The starting design is a 65-residue, three-helix minibinder that lies against a largely nonpolar face of bacterial integration host factor subunit beta. All structures and binding effects described here are computed, and however plausible, none has been measured.

Target sequence: MKNKSDLVDLVSRRIEFLKKEDIDKGISEILVYISSTLSKGKRVEIRGFGSLSLRPRSSRIGRNPKTGTSIVINKKYHPYFRASKSLKRKLNS

Starting design: DEDEDDALLALLARAGREYQRENPRVSSRVPRLADAISRSMGGRRFRRRDEERAVRRLIRLVREQ

Predicted starting complex, target first:
């Protein structure tokens, strides 16, 4: 599955009672919600999976500046996914 | 990969429910879609690998908007 159209087709095969147009639009709304929320610097909580956020610089890219090796692409925000741990940190702070 | 695709659908459904939670007046398309996908999954659990791959796919889709 490579793009949104492939995702729409996949859902359509699973859910015959929804019109493909409604599936397409529903998926778009969800993706826009995620994009918009992340661009505002906010976190998208996805219950059961974790949370998704953006970092202006991610230490998870190839090189670590403290060890003298880093390949950091600073021109774009990097999506960062945190499973369930974000909830535990909140409770322990 | 069918397991990764299913994990992506589950992730999409949960994201849709979170959108509805944060925005109660979202169009009915979103909750209807999320509910339908969730029903097709039946509360299925996924391997960590498939979840991680699904998240990467979701991020790619979001960037391509």
């Amino acid at each position: 599955m490579k793009n949104k159209s492939d995702l729409v087709d996949l859902v359509s095969r699973r859910i015959e009672f929804l019109k493909k147009e409604d599936i397409d639009k529903g998926i778009s709304e969800i993706l826009v919600y995620i994009s918009s929320t992340l661009s505002k610097g906010k976190r998208v909580e996805i219950r059961g999976f974790g949370s998704l956020s953006l970092r202006p610089r991610s230490s998870r890219i190839g090189r670590n500046p403290k060890t003298g090796t880093s390949i950091v692409i600073n021109k774009k925000y990097h999506p960062y996914f945190r499973a369930s741990k974000s909830l535990k940190r909140k409770l322990n702070s | 990969d069918e397991d990764e695709d299913d994990a992506l659908l589950a992730l999409l459904a949960r994201a849709g429910r979170e959108y509805q939670r944060e925005n109660p007046r979202v169009s009915s398309r979103v909750p209807r879609l999320a509910d339908a996908i969730s029903r097709s999954m039946g509360g299925r659990r996924f391997r960590r690998r498939d979840e991680e791959r699904a998240v990467r796919r979701l991020i790619r889709l979001v960037r391509e908007q």

In the binder's first helix, Leu11 meets target Ile46 and Phe49, and Leu12 meets target Ile27 and Ile30. The second helix sets Leu33 against target Ile23, Gly26 and Ile27, while Arg29 forms salt bridges with target Asp22 and Glu29. The third covers target Leu31, Ile34 and Leu52. Each trial modifies the template, meaning the best design so far. Residues belong to the binder unless marked as the target's.

## Trial 1

Changing Tyr19 to Val, Leu58 to Phe and Ile59 to Met strengthens predicted binding. Val19 trades target Glu29 for Ile30 and Ile34 while keeping target Tyr33. Phe58 extends beyond target Ile34 to Leu31 and Leu52, and Met59 retains its predecessor's partners. Fuller nonpolar packing probably contributes, though no substitution is isolated. All three enter the template.

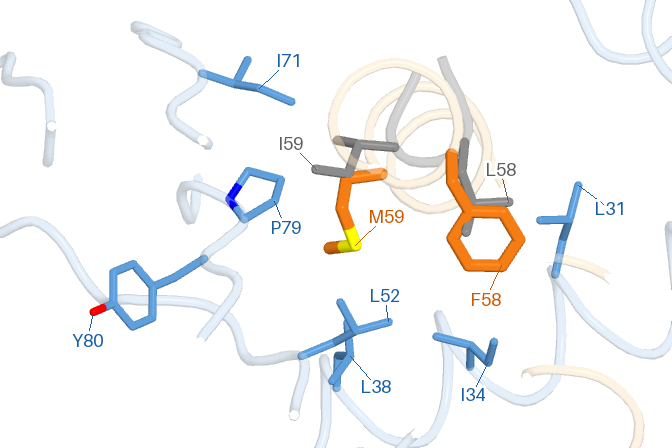
Leu58 to Phe and Ile59 to Met near target Leu31, Ile34, Leu52 and Pro79, with old side chains gray, new ones orange and target residues blue. In every panel, a dashed line is a polar contact in that particular model; a bond that most other predictions lack is treated as absent in the text.

## Trial 2

Leu9 to Phe, Ala10 to Phe and Val30 to Ile together are expected to hurt. In the first helix, Phe9 adds target Leu7 and Val11, and Phe10 engages target Phe49 more fully. Ile30 keeps the same partners. However, Asp5, Leu12 and Ser27 lose contacts, suggesting that the added bulk disturbs the surrounding fit. The template stands.

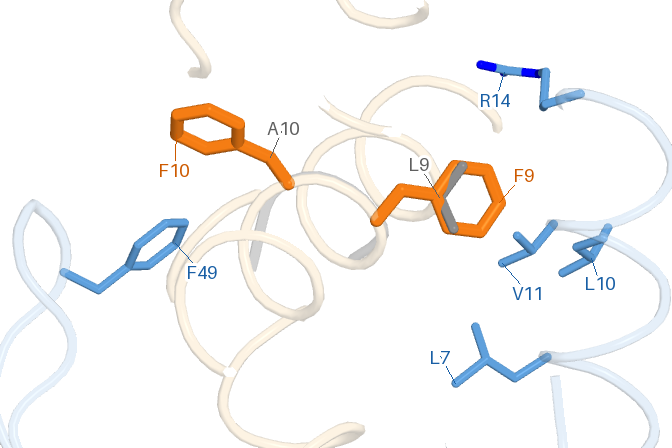
Leu9 to Phe and Ala10 to Phe beside target Leu7, Leu10, Val11, Arg14 and Phe49.

## Trial 3

Leu8 to Ile with Arg21 to Thr is predicted to be tolerated. Ile8 only grazes target Leu7, where leucine rested, and Thr21 gives up both packing and a like-charge approach to target Arg47. Reduced repulsion may offset looser packing along the first helix. Neither substitution is kept.

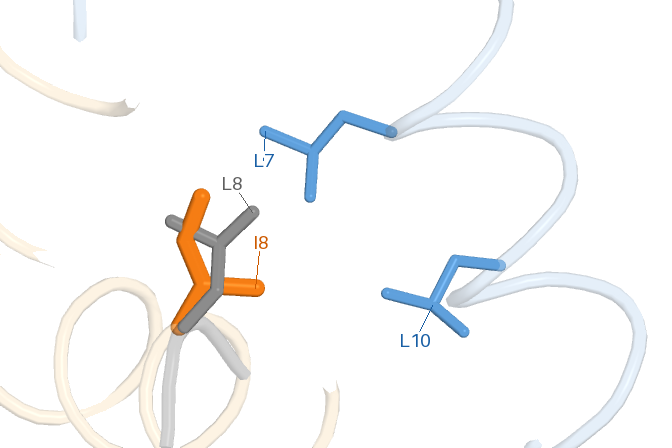
Leu8 to Ile near target Leu7 and Leu10.

## Trial 4

With Asn23 to Met and Arg29 to Glu, predicted binding is about the same. Loop residue 23 still touches target Tyr33. Glu29 forfeits arginine's salt bridges and sits near the similarly charged target Asp22, but Arg32 now pairs with that aspartate, perhaps compensating. The template is unchanged.

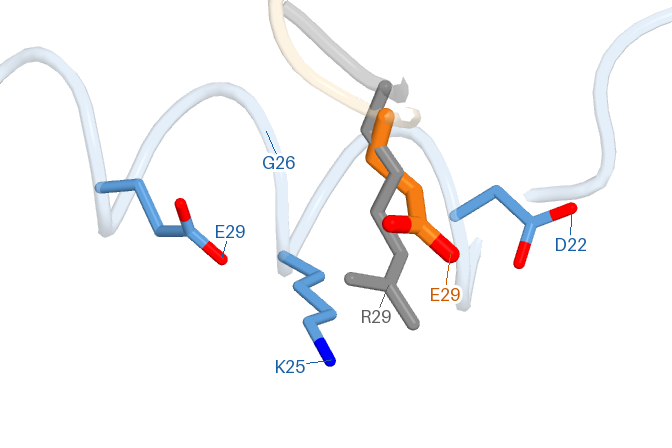
Arg29 to Glu among target Asp22, Lys25 and Glu29.

## Trial 5

Leu11 to Phe and Arg63 to Lys yield a comparable predicted binder and are not adopted. Phe11 adds target Leu52 to leucine's partners, whereas Lys63 leaves target Ile73 and Pro79. Polar links to target Arg47 also disappear, so gains and losses may cancel.

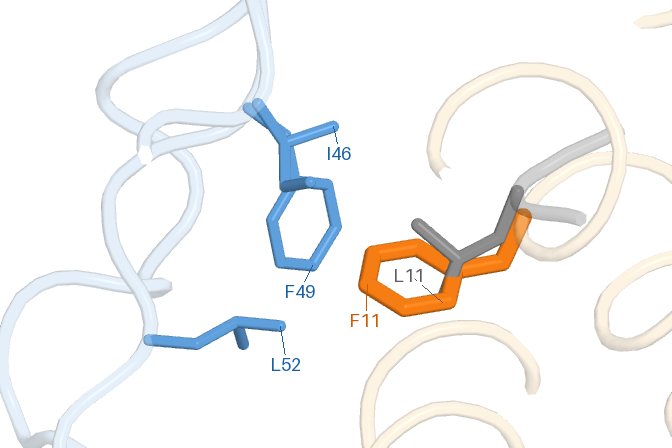
Leu11 to Phe with target Ile46, Phe49 and Leu52.

## Trial 6

A variant carrying Leu12 to Arg and Met59 to Arg is far less likely to bind, by the model, and is discarded. It cannot be placed reliably, so its contacts are unknown. In the template, Leu12 lies against target Leu7, Ile27 and Ile30, and Met59 against target Leu52 and Pro79. Burying charge in these nonpolar sites is presumably costly.

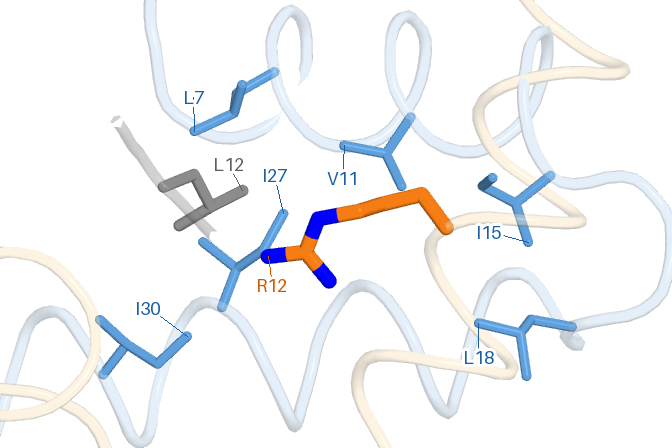
Leu12 to Arg, overlaid on the template's pose, near target Leu7, Ile27 and Ile30.

## Trial 7

Changing Glu52 to Gln and Phe58 to Tyr weakens predicted binding. Position 52 has little target contact either way. Tyr58 meets target Leu31, Ile34 and Leu52, as phenylalanine does, but brings a hydroxyl that these side chains cannot hydrogen-bond. That mismatch may explain the decline, along with contacts lost by Leu61 and Arg63. The template is retained.

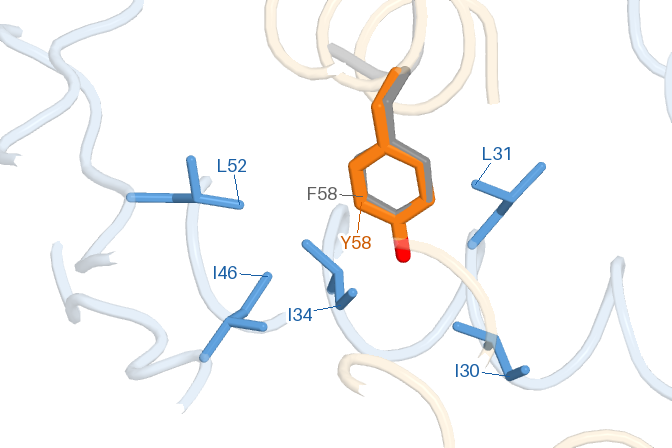
Phe58 to Tyr among target Leu31, Ile34 and Leu52.

## Trial 8

Ser40 to Leu with Glu51 to Lys is predicted to be advantageous. In the second helix, Leu40 rests against target Arg14, which serine hardly reaches. In the third, Lys51 keeps target Phe49, adds target Leu87 and hydrogen-bonds to the backbone of target Gly48. Either gain could outweigh the contacts that Glu18 loses. Both substitutions are carried forward.

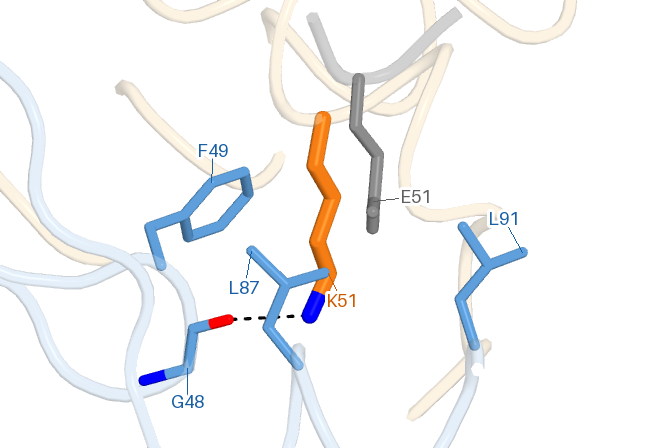
Glu51 to Lys near target Gly48, Phe49 and Leu87.

## Trial 9

Glu18 to Gln and Glu64 to Gln are expected to help, and both join the template. Gln18 stays against target Glu45, probably with less repulsion now that it is neutral. Gln64, at the end of the third helix, turns a marginal contact with target Lys2 into a hydrogen bond to its backbone. Their separate contributions are unresolved.

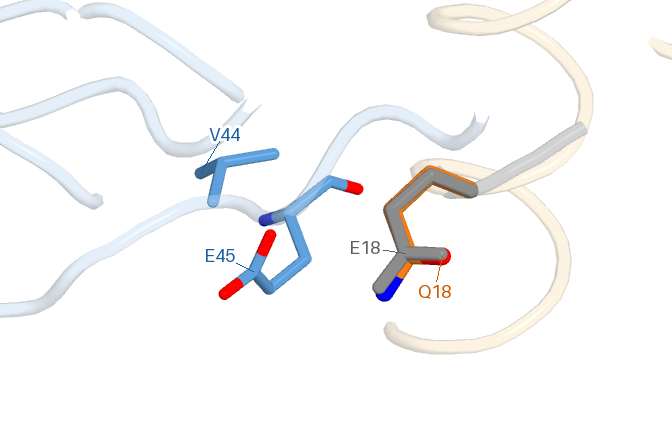
Glu18 to Gln beside target Val44 and Glu45.

## Trial 10

Ile37 to Tyr and Gln65 to Arg make a much poorer predicted binder. Tyr37 largely loses isoleucine's contact with target Ile15, possibly because the ring fits badly. Terminal Arg65 exchanges target Ser35 for Val32, and Val62 loses its hydrogen bond to that serine. Either site could be responsible, and neither change is kept.

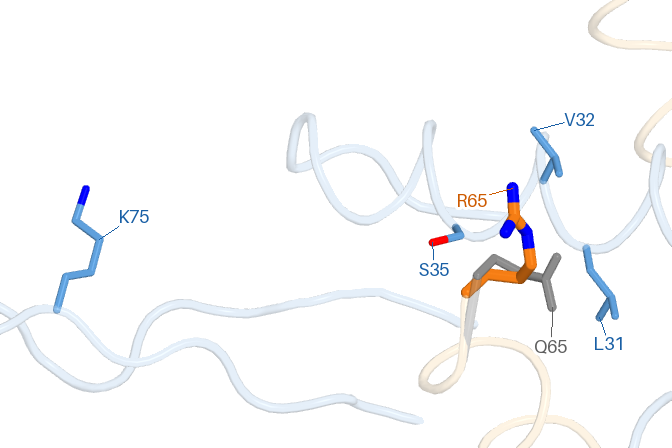
Gln65 to Arg with target Leu31, Val32 and Ser35.

## Trial 11

After Val55 to Phe and Arg57 to Trp, both in the third helix, predicted binding is weaker. Phe55 engages target Leu52, Tyr77 and Pro79, whereas valine makes only glancing contacts. Trp57 moves from target Met1 to Lys2, gaining a backbone hydrogen bond as Gln64 loses its own. These contacts do not readily explain the decline. The template stands.

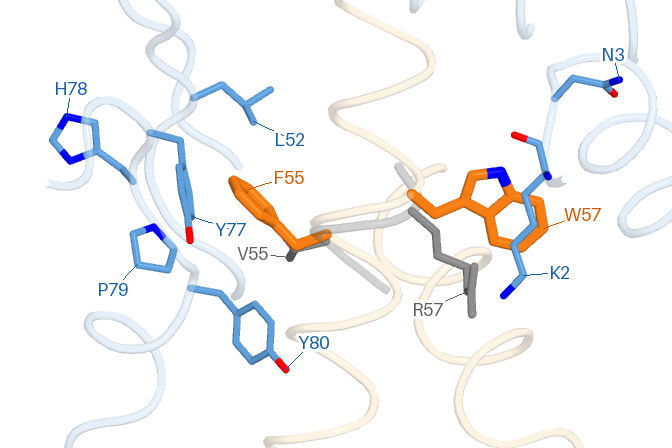
Val55 to Phe and Arg57 to Trp near target Lys2, Leu52, Tyr77 and Pro79.

## Trial 12

Glu22 to Leu and Ile37 to Val leave predicted binding essentially level. Leu22 loses the hydrogen bond to target Tyr33 but still leans on that residue, and Val37 still reaches target Ile15. Preserved packing seems sufficient, but the pair is not adopted.

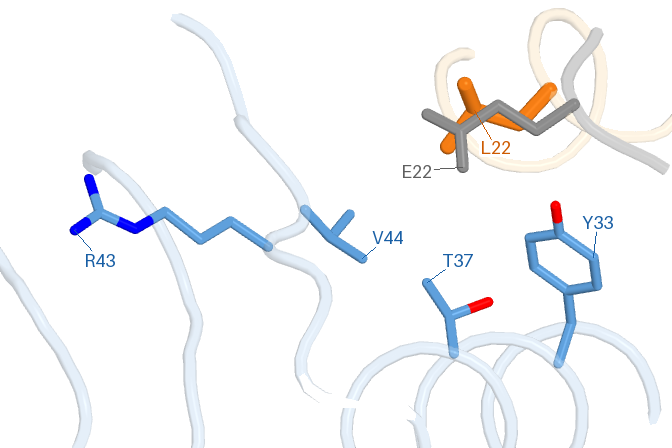
Glu22 to Leu near target Tyr33, Thr37, Arg43 and Val44.

## Trial 13

Ser27 to Gly, Gln64 to Glu and Gln65 to Ser are together predicted to be damaging. Loop residue 27 loses its hydrogen bonding to target Glu29, Glu64 releases the backbone of target Lys2, and Ser65 keeps target Leu31 but not Ser35. These polar contacts plausibly matter collectively, and the template keeps them.

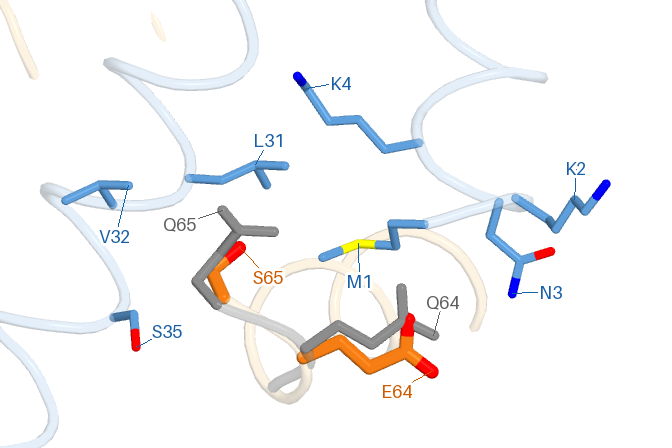
Gln64 to Glu and Gln65 to Ser with target Lys2, Leu31 and Ser35.

## Trial 14

Combining Val26 to Ala, Pro31 to Val and Val55 to Gly is expected to hurt. None of these positions has firm target contact before or after, yet Val19 loses target Ile34 and Arg29 loses its salt bridge to target Glu29. The effect may be indirect, perhaps through glycine loosening the third helix. The variant is set aside.

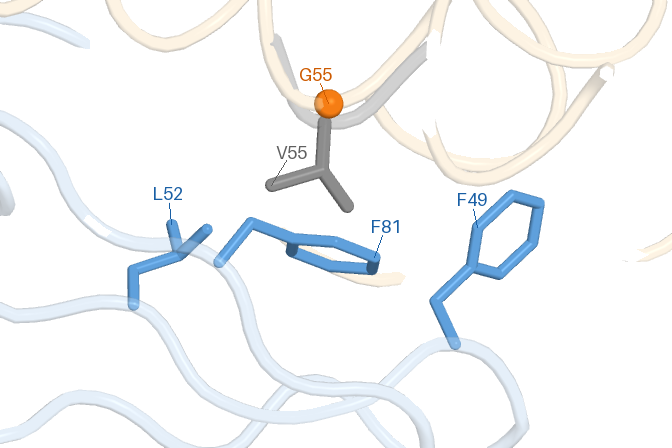
Val55 to Gly near target Phe49, Leu52 and Phe81.

## Trial 15

Leu12 to Met and Arg63 to Met give a poorer predicted binder, leaving the template unchanged. Met12 keeps leucine's partners, and Met63 gains target Leu54 and Pro79, while Ala10 loses target Phe49. The contacts offer little explanation, although flexible methionine may fill the site at position 12 less snugly.

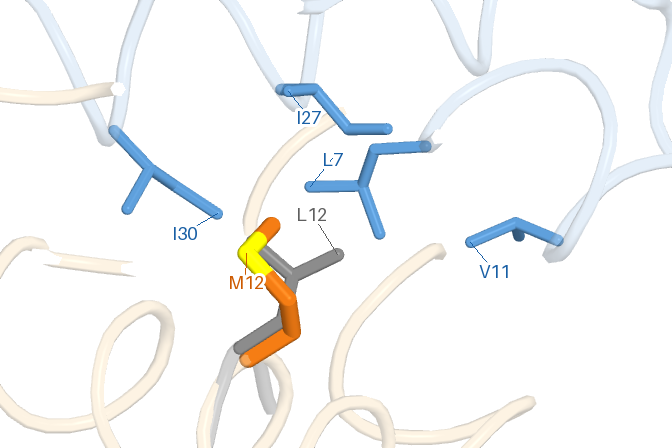
Leu12 to Met among target Leu7, Val11, Ile27 and Ile30.

## Trial 16

With Lys51 to Tyr and Arg63 to Glu, predicted binding is far weaker. Tyr51 shifts the backbone hydrogen bond from target Gly48 to Phe49 and reaches target Phe81 and Leu87, while Glu63 gains target Pro79. Leu9, Ala10 and Met59 lose nonpolar contacts, suggesting a disturbed fit, though the size of the drop remains unexplained. Neither substitution is retained.

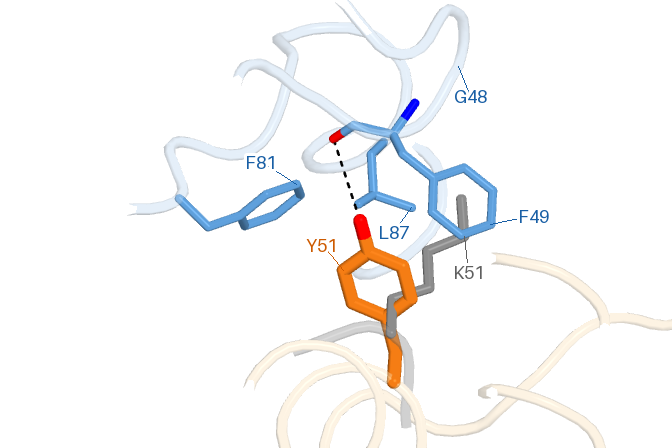
Lys51 to Tyr beside target Gly48, Phe49, Phe81 and Leu87.

## Trial 17

Ala7 to Leu, Leu33 to Pro and Phe58 to Glu make the design far less likely to bind, by the model, and no dependable pose emerges. Ala7 only brushes target Phe49 in the template, whereas Leu33 and Phe58 sit against nonpolar patches. Proline probably disrupts the second helix, and glutamate would bring charge among target Leu31, Ile34 and Leu52. The template stands.

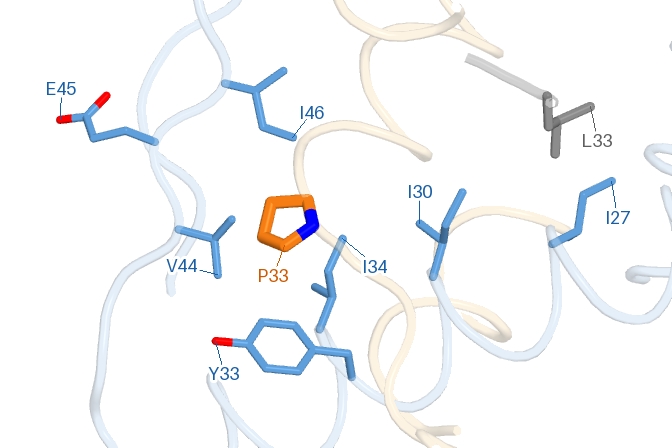
Leu33 to Pro, overlaid on the template's pose, with target Ile27, Ile30, Tyr33 and Ile34.

## Final design and target preferences

The best design is the template from trial 9, a far better predicted binder than the start, with a confidently modelled interface. It carries Glu18 to Gln, Tyr19 to Val, Ser40 to Leu, Glu51 to Lys, Leu58 to Phe, Ile59 to Met and Glu64 to Gln.

Final design: DEDEDDALLALLARAGRQVQRENPRVSSRVPRLADAISRLMGGRRFRRRDKERAVRRFMRLVRQQ

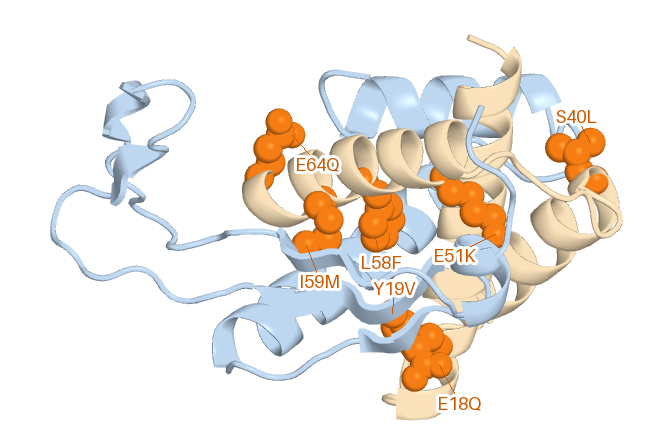
The final complex, with the target pale blue, the binder pale orange and side chains that differ from the start as orange spheres.

The predictions favor a nonpolar center, with Leu12, Val19 and Leu33 along the helix bearing target Ile27, Ile30 and Ile34, and with Phe58 and Met59 covering target Leu31, Leu38 and Leu52. Leucine or phenylalanine appears acceptable at position 11, and isoleucine or valine at 37. Around this center, they favor neutral Gln18 beside target Glu45, Leu40 against target Arg14, and hydrogen bonds from Ser27, Lys51 and Gln64 to target Glu29, Gly48 and Lys2, respectively.

Because substitutions always come in groups, each positional preference is an inference. With that caveat, the predictions disfavor charge at binder positions 12, 58 and 59, a hydroxyl at 58, proline or glycine at helical positions 33 and 55, and aromatic bulk at 9, 10, 37, 51, 55 and 57, even where it adds contacts.